Biochemist: What does the binder cover on this target? It is a DUF3718 domain-containing protein from Gammaproteobacteria, and the binder is a nanobody.

Structural biologist: It covers a patch of neighboring strands plus the loops beside them. The patch mixes acidic side chains with a few greasy and aromatic ones, so it can offer a binder both charge pairing and hydrophobic packing. Everything we say about structure or binding here is computed; none of it has been measured.

Biochemist: Here are the two sequences, each numbered straight along its chain.
Target: MSWAIKVSVTSICFLTACCIYPVASAEQSTEFCDVLQAFVGSVKPDETRQLVFRTSWGANFKDTPGAVLLAKRCEHGDYPAAKNVCSYLMEHASAEFAAVAVKKAILCLSPASNLDDQLTINSASFSIHYGSQERGAIVDISLSEDSAVGGMALKLVADGY
Starting nanobody: QVQLQESGGGLVQAGGSLRLSCTASGRTFFIVTVGWFRQAPGKEREFVATVRWPSGRTDYADSVKGRFTISRDNAKNTVYLQMNSLKPEDTAVYYCAATFRLELGSVGDADYWGQGTQVTVSS

Co-folded model of the target and the binder:
Amino acid sequence: MSWAIKVSVTSICFLTACCIYPVASAEQSTEFCDVLQAFVGSVKPDETRQLVFRTSWGANFKDTPGAVLLAKRCEHGDYPAAKNVCSYLMEHASAEFAAVAVKKAILCLSPASNLDDQLTINSASFSIHYGSQERGAIVDISLSEDSAVGGMALKLVADGY
Amino acid sequence: QVQLQESGGGLVQAGGSLRLSCTASGRTFFIVTVGWFRQAPGKEREFVATVRWPSGRTDYADSVKGRFTISRDNAKNTVYLQMNSLKPEDTAVYYCAATFRLELGSVGDADYWGQGTQVTVSS
């Protein structure tokens, strides 16, 4: 009944060379998923770690010069594994990155999920149980407006158990 | 659908103790964080304490640290708030709250509420 996973994204194009669609997703999964899964996996039982990736249109951050299209910041609390996720987000963010990052995080942490290319995420607030019932983490993911700077905030919180 | 039922409120003298209980029923599998809020007359509802179901990690408002202890019994789907060294300022309706997210520090974070139980601390 609950055998939900059929085959990975490669099964969508299993028989042919048209796997670029799922392969591109898997290749992006490799880089982002590596740093994200390392972050989540590093959180020990009874420990909570987080990062907050913030964007703002224009020069709404105090130190951002005027006339910028998108300004970015990522808060990691000097936790090394969160810093690595932040480094990825800071390097690869675009104007539309927030929805892409949420979709990627879902696919990395809940690979049985199926997300349509046409899905657009303007806000989100959900939890993923990552790992097993005996050892894992609750991963809270939220995407919301950042009223302080008129932009968006992507927050990832991992709570180990 | 989750229902939260509080019990254990009442009248107590300053310096006394009470234990509140909150029992969850319904579709409780997805609950991540359970906690207590309180609302004094004419005041906004405020955070008191939380416990996370999987880890047991707790958090407290500064005003109750050292006096209140939150605990859980996952087998009974029940959370307790042991309130010691009660002060008249603790007089309020106490509400159980639950969410399927980690954060439960403000009213907007809660997905479910109980009906509340009155705690009155006389001087």
Which contacts does this starting reference make?

Structural biologist: In the predicted complex, CDR1 places V32 against the target's I138. In CDR2, R52 pairs with D159 and hydrogen-bonds T48, P54 rests on I138 and Y161, S55 hydrogen-bonds D159, and R57 reaches the backbone of D46. In CDR3, the backbone of F100 hydrogen-bonds S127, R101 meets S125 and D140, and L102 nestles among I138, D140, V157 and D159.

Biochemist: Take V32F + F100Q, one mutation in CDR1 and one in CDR3. Is that variant an upgrade or a downgrade for binding to the target?

Structural biologist: A downgrade, by prediction, so the reference stays. V32 touches I138, and F100 contributes a backbone hydrogen bond to S127. The model finds no reliable placement for F32 or Q100. Phenylalanine is much bulkier than valine and may not fit beside I138, but the two mutations arrive together, so neither can be blamed alone.

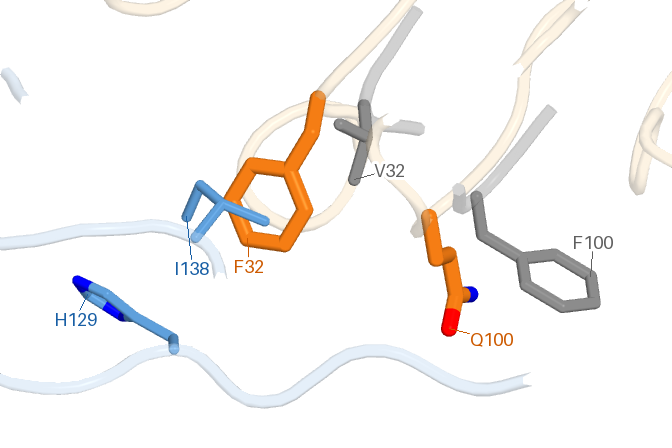
Close-up of V32F + F100Q, with the old side chains in gray, the new ones in orange, and the target's H129 and I138 in blue. These views use one predicted model apiece and draw its polar contacts as dashes; the discussion ignores those that don't recur across predictions.

Biochemist: Next is R52K in CDR2, which keeps the positive charge. Where does it land relative to the reference?

Structural biologist: Below it, the model predicts, and R52 stays. The arginine forms a salt bridge with the target's D159 and a hydrogen bond to T48. K52 has no dependable modelled position. Lysine has the charge but fewer hydrogen-bonding groups, so it probably serves two partners less well.

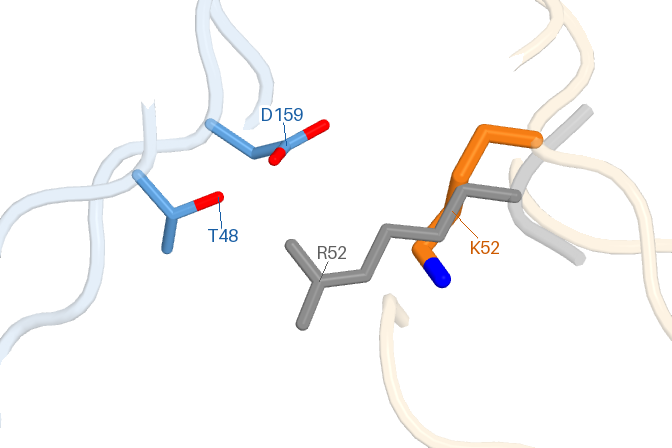
Close-up of R52K, showing the target's T48 and D159.

Biochemist: Now P54K, also in CDR2. Would swapping the reference for this variant improve our hit?

Structural biologist: Yes, and the predicted improvement is large, so K54 is carried forward. P54 only packs, against the target's I138 and Y161. K54 still lies on Y161, and its side chain adds a hydrogen bond to the backbone of Q133. The likely gain is a long, polar side chain that can reach a partner proline cannot.

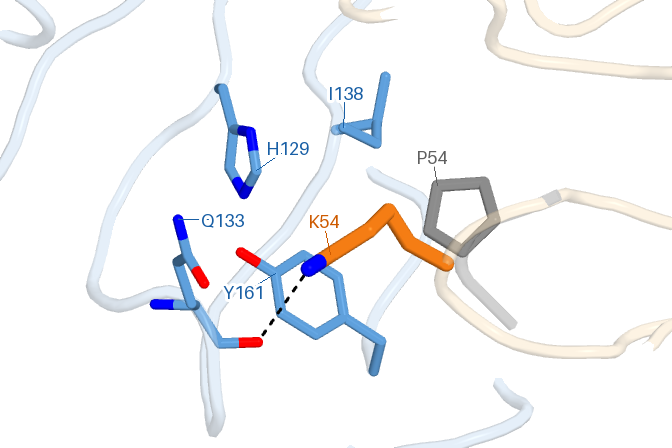
Close-up of P54K, showing the target's H129, Q133, I138 and Y161.

Biochemist: With K54 in place, consider its neighbor: W53L. Should that be considered a gain-of-binding mutation?

Structural biologist: Yes, it is predicted to gain binding, by a plain margin, and L53 joins the reference. Yet neither W53 nor L53 has a lasting contact with the target, so the modelled interface doesn't explain the benefit.

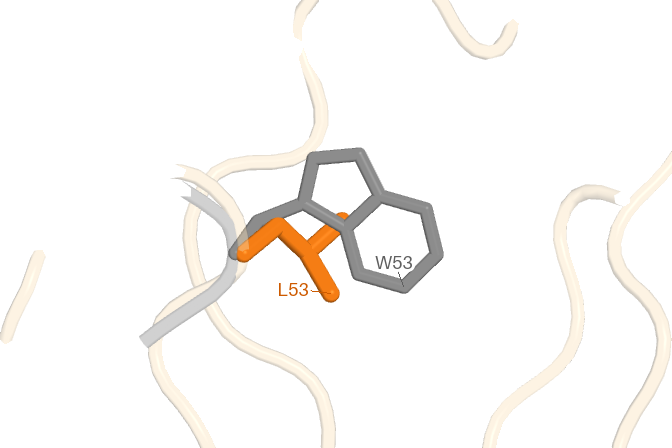
Close-up of W53L, where no target residue is close enough to be drawn.

Biochemist: Then F30S + R57K, in CDR1 and CDR2. Does this pair reduce the binder's affinity for the target?

Structural biologist: No, predicted affinity seems to increase, again plainly, and both mutations are carried forward. Position 30 has no steady contact before or after. R57 pairs with the target's D159, hydrogen-bonds T48 and the backbone of D46 and E47, and packs on both of those residues. K57 keeps the D159 salt bridge, loses T48, and hydrogen-bonds the backbone of P45, E47 and G160. Either basic residue suits this acidic corner, but the pair doesn't show which mutation helps.

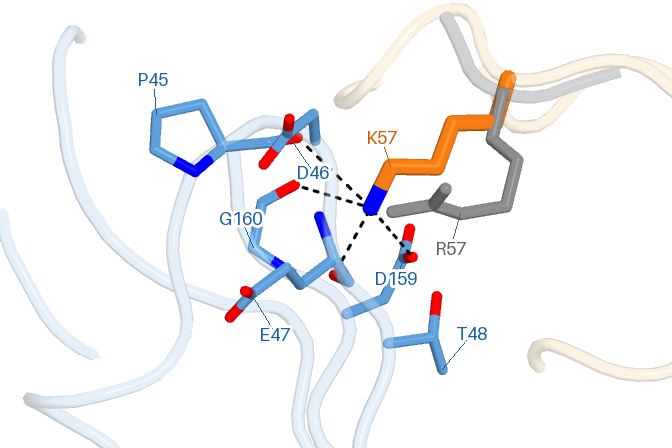
Close-up of R57K from the F30S + R57K variant, showing the target's P45, D46, E47, T48, D159 and G160.

Biochemist: Back to position 54, with K54Q. Is it an upgrade or a downgrade?

Structural biologist: Neither; the prediction is a sideways move, and K54 stays. In the current reference, K54 hydrogen-bonds both the backbone and the side chain of the target's Q133, and packs on Q133, I138 and Y161. Q54 keeps the backbone hydrogen bond and the packing on I138 and Y161. That suggests reach and polarity matter more here than positive charge.

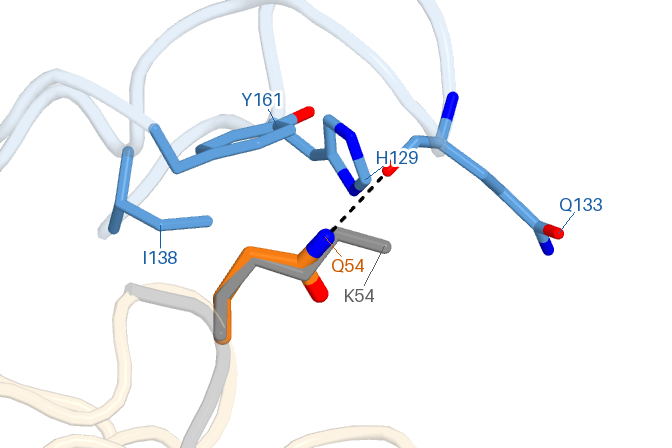
Close-up of K54Q, showing the target's H129, Q133, I138 and Y161.

Biochemist: What about G108S, out in CDR3? Where does it land?

Structural biologist: On par with the reference, as predicted, so G108 remains. Neither glycine nor serine holds a steady contact with the target, which fits a neutral result.

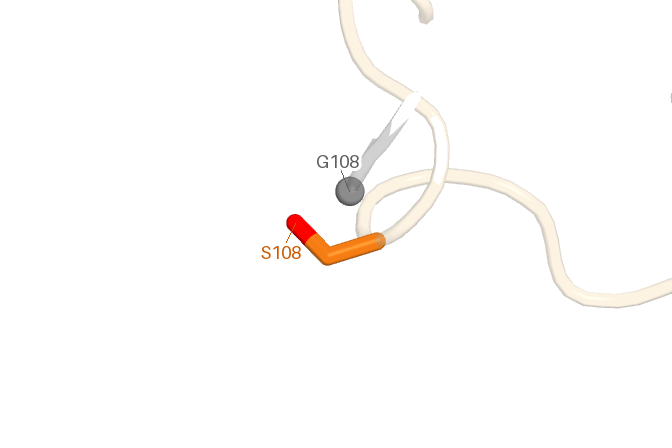
Close-up of G108S, where no target residue is close enough to be drawn.

Biochemist: L102Q changes a CDR3 residue that does touch the target. Would that swap improve our hit?

Structural biologist: No, it is a large predicted setback, and L102 stays. The leucine packs among the target's I138, D140, V157 and D159, while its backbone hydrogen-bonds D140. Q102 can't be placed with confidence. Glutamine is polar, so it probably pays a price for replacing leucine beside I138 and V157.

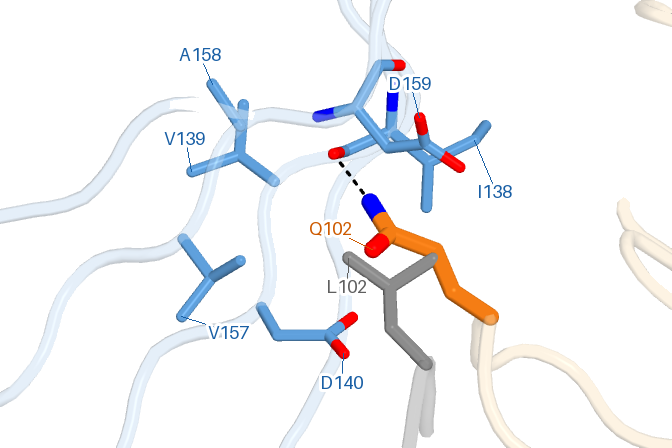
Close-up of L102Q, showing the target's I138, V139, D140, V157, A158 and D159.

Biochemist: Position 54 again, this time K54S. Is that a gain-of-binding mutation?

Structural biologist: No, it is predicted to lose binding, and by a lot. K54 is retained. Serine is polar, like glutamine, but much shorter, and the model gives it no trustworthy position. It is probably too short to span the distance to Q133 while also covering I138 and Y161.

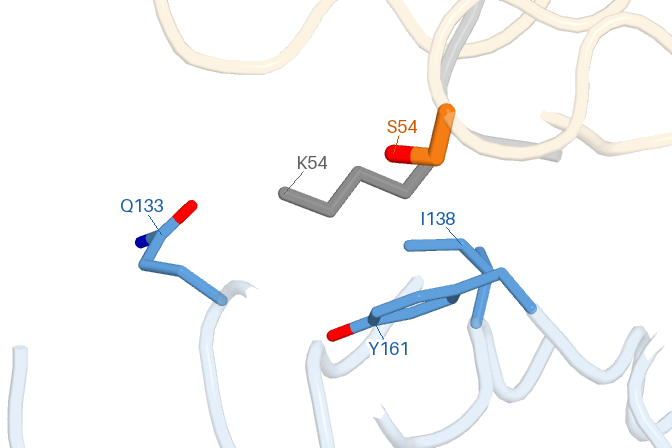
Close-up of K54S, with the variant laid onto the earlier design's pose and the target's Q133, I138 and Y161 shown.

Biochemist: Let's pair K54Q with D109E in CDR3. Does this variant reduce affinity?

Structural biologist: No, predicted affinity seems steady, and the reference is unchanged. Q54 again hydrogen-bonds the backbone of the target's Q133 and packs on I138 and Y161, now touching H129 too. Neither D109 nor E109 makes a steady contact. F100 picks up packing on F126, with no visible benefit overall. Glutamine again looks like a fair stand-in for lysine.

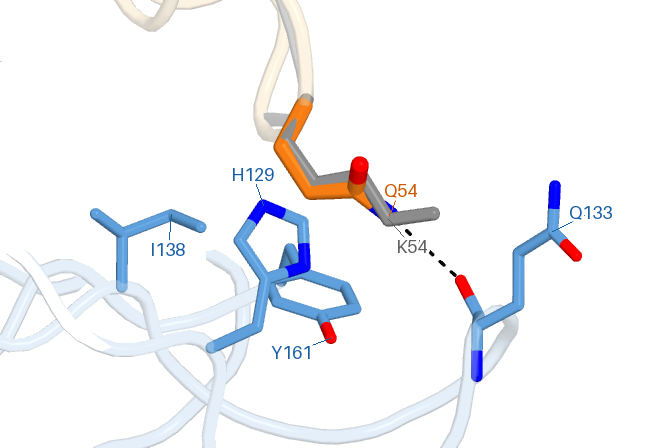
Close-up of K54Q from the K54Q + D109E variant, showing the target's H129, Q133, I138 and Y161.

Biochemist: V32Q + K54I puts a polar residue in CDR1 and a greasy one in CDR2. An upgrade or a downgrade?

Structural biologist: A steep downgrade, according to the prediction, so V32 and K54 both stay. Q32 has only faint contact with the target's S127 and I138. I54 still packs on I138 and Y161 but loses every contact with Q133, as expected for a side chain that can't hydrogen-bond. Either change could hurt, and the variant doesn't separate them. F100's new packing on S125 doesn't rescue it.

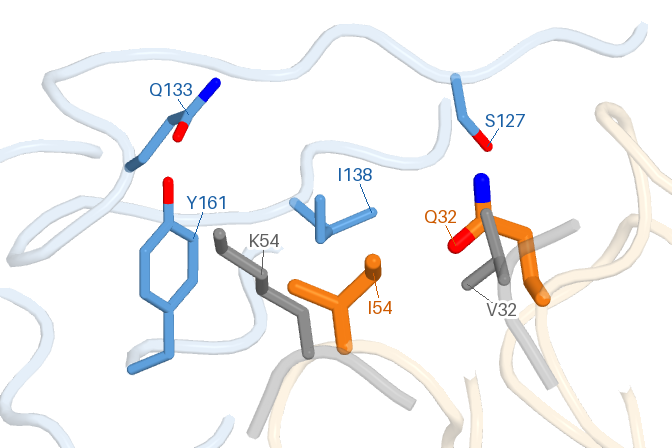
Close-up of V32Q + K54I, showing the target's S127, Q133, I138 and Y161.

Biochemist: Try L102H, then. Where does it land?

Structural biologist: Far below the reference in the predictions, and L102 holds its place. The leucine's packing on the target's I138, D140, V157 and D159 is replaced by a histidine with no settled position. Like glutamine, histidine is polar, which probably suits this partly greasy site poorly.

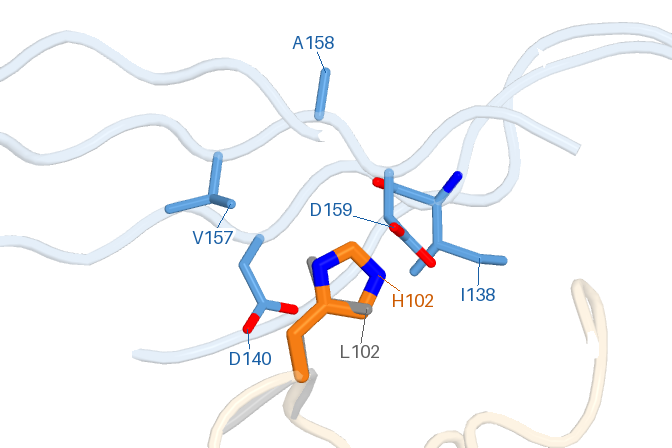
Close-up of L102H, with the variant laid onto the earlier design's pose and the target's I138, D140, V157, A158 and D159 shown.

Biochemist: V32L is a gentler change, greasy for greasy. Would it improve our hit?

Structural biologist: No, it is a predicted setback, so V32 stays. L32 still packs on the target's I138, but the backbone hydrogen bond from F100 to S127 disappears. Leucine is slightly larger than valine, and that extra bulk may disturb the neighboring CDR3 residue.

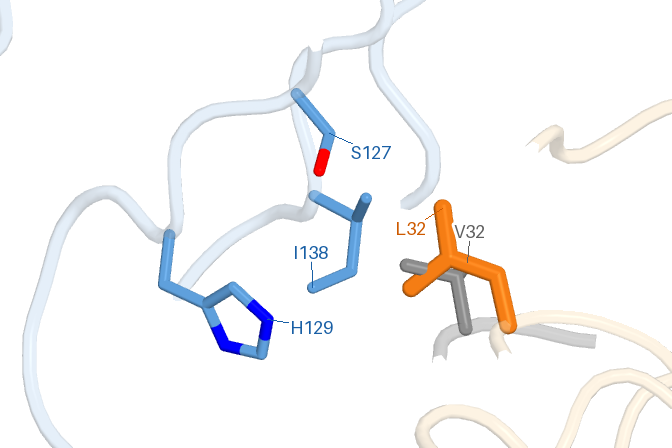
Close-up of V32L, showing the target's S127, H129 and I138.

Biochemist: And V34M + K54Q, in CDR1 and CDR2? Should that count as gain-of-binding?

Structural biologist: No, predicted binding is neutral, and the reference carries on. Position 34 has no steady target contact with either residue. Q54 repeats its earlier pattern, with a hydrogen bond to the backbone of the target's Q133 and packing on I138 and Y161. Nothing in the contacts argues for a change either way.

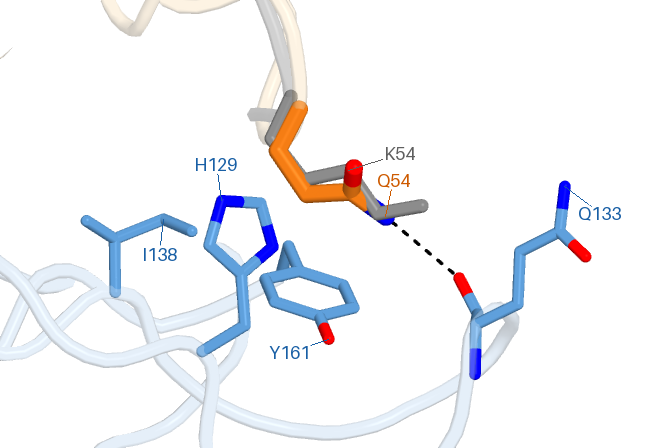
Close-up of K54Q from the V34M + K54Q variant, showing the target's H129, Q133, I138 and Y161.

Biochemist: The site is acidic, so consider S55R in CDR2. Does it reduce affinity?

Structural biologist: Yes, predicted affinity seems to decrease, and S55 stays. S55 hydrogen-bonds the target's D159 and packs on Y161. R55 forms salt bridges with D46 and D159 and also hydrogen-bonds T48, which looks attractive in isolation. But the binder's pose shifts, and K57 loses its contacts with P45, D46 and E47. The large new side chain probably competes with K57 for the same ground.

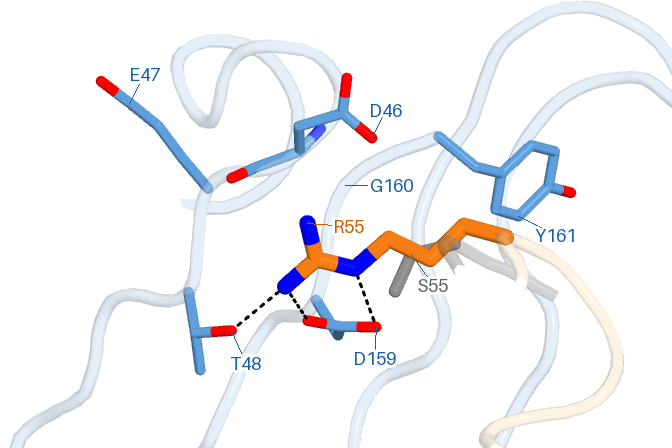
Close-up of S55R, showing the target's D46, E47, T48, D159, G160 and Y161.

Biochemist: L102F keeps position 102 hydrophobic. Upgrade or downgrade?

Structural biologist: A downgrade, and a large one by prediction; L102 stays. F102 has no convincing placement against the target's I138, D140, V157 and D159. Since phenylalanine is hydrophobic, polarity can't be the problem here. Its larger, flat ring probably fits badly where leucine sits.

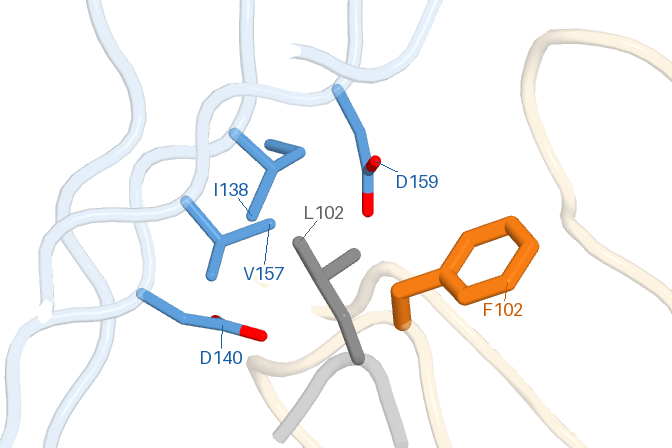
Close-up of L102F, showing the target's I138, D140, V157 and D159.

Biochemist: What about K54P + K57R, which restores the starting residues at both CDR2 positions? Where does it land?

Structural biologist: Far below the reference, the model predicts, so both lysines stay. P54 packs on the target's I138 and Y161 but loses Q133. R57 keeps the D159 salt bridge and regains T48, yet gives up the backbone of P45, E47 and G160. The loss of reach at 54 is a likely contributor, though this variant can't divide the blame.

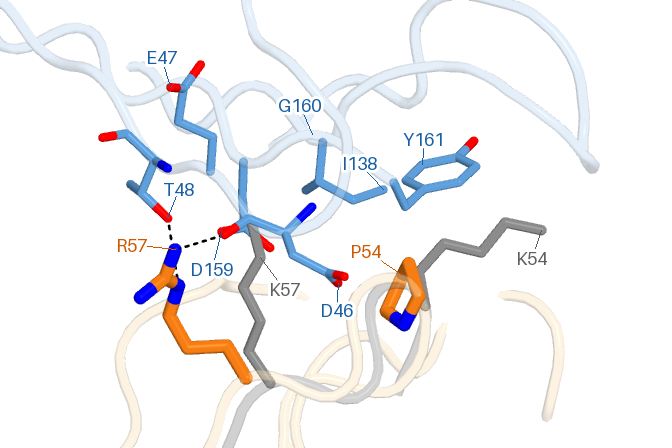
Close-up of K54P + K57R, showing the target's D46, E47, T48, I138, D159, G160 and Y161.

Biochemist: So which design ends up as the overall best?

Structural biologist: The one carrying F30S + W53L + P54K + R57K. It is predicted to be far better than the starting nanobody, with moderate confidence in the modelled interface.
Best design: QVQLQESGGGLVQAGGSLRLSCTASGRTFSIVTVGWFRQAPGKEREFVATVRLKSGKTDYADSVKGRFTISRDNAKNTVYLQMNSLKPEDTAVYYCAATFRLELGSVGDADYWGQGTQVTVSS

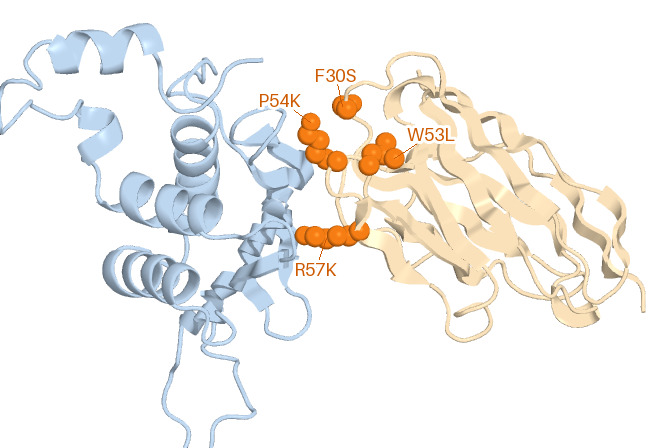
The whole complex, with the target in pale blue, the binder in pale orange, and the side chains that differ from the start as orange spheres.

Biochemist: What, then, does this target want from a binder?

Structural biologist: The predictions favor a hydrophobic anchor flanked by polar and basic side chains. At 102, they favor leucine: glutamine, histidine and phenylalanine all fall far short, so avoid both polarity and an aromatic ring. At 54, choose a long polar side chain that reaches Q133 while covering I138 and Y161. Lysine and glutamine serve about equally; serine fails, and proline is much weaker than lysine. Isoleucine also looks poor, though it was only seen alongside V32Q.

At 52, keep arginine for D159 and T48, since lysine falls short. At 57, a basic residue suits the acidic corner, and lysine appears in the best design, but its advantage over arginine is never isolated. At 55, keep serine small, because extra charge there comes at K57's expense. At 32, compact valine is favored over leucine; phenylalanine and glutamine also sit in weaker variants, but only with other mutations.

Biochemist: And the rest?

Structural biologist: F100 and R101 make contacts worth preserving, but F100 is never tested alone and R101 never changes. Away from the contacts, G108S is neutral, while W53L helps for reasons the interface doesn't reveal. A residue without a visible contact can still matter, and an added salt bridge isn't a gain if it displaces a good neighbor.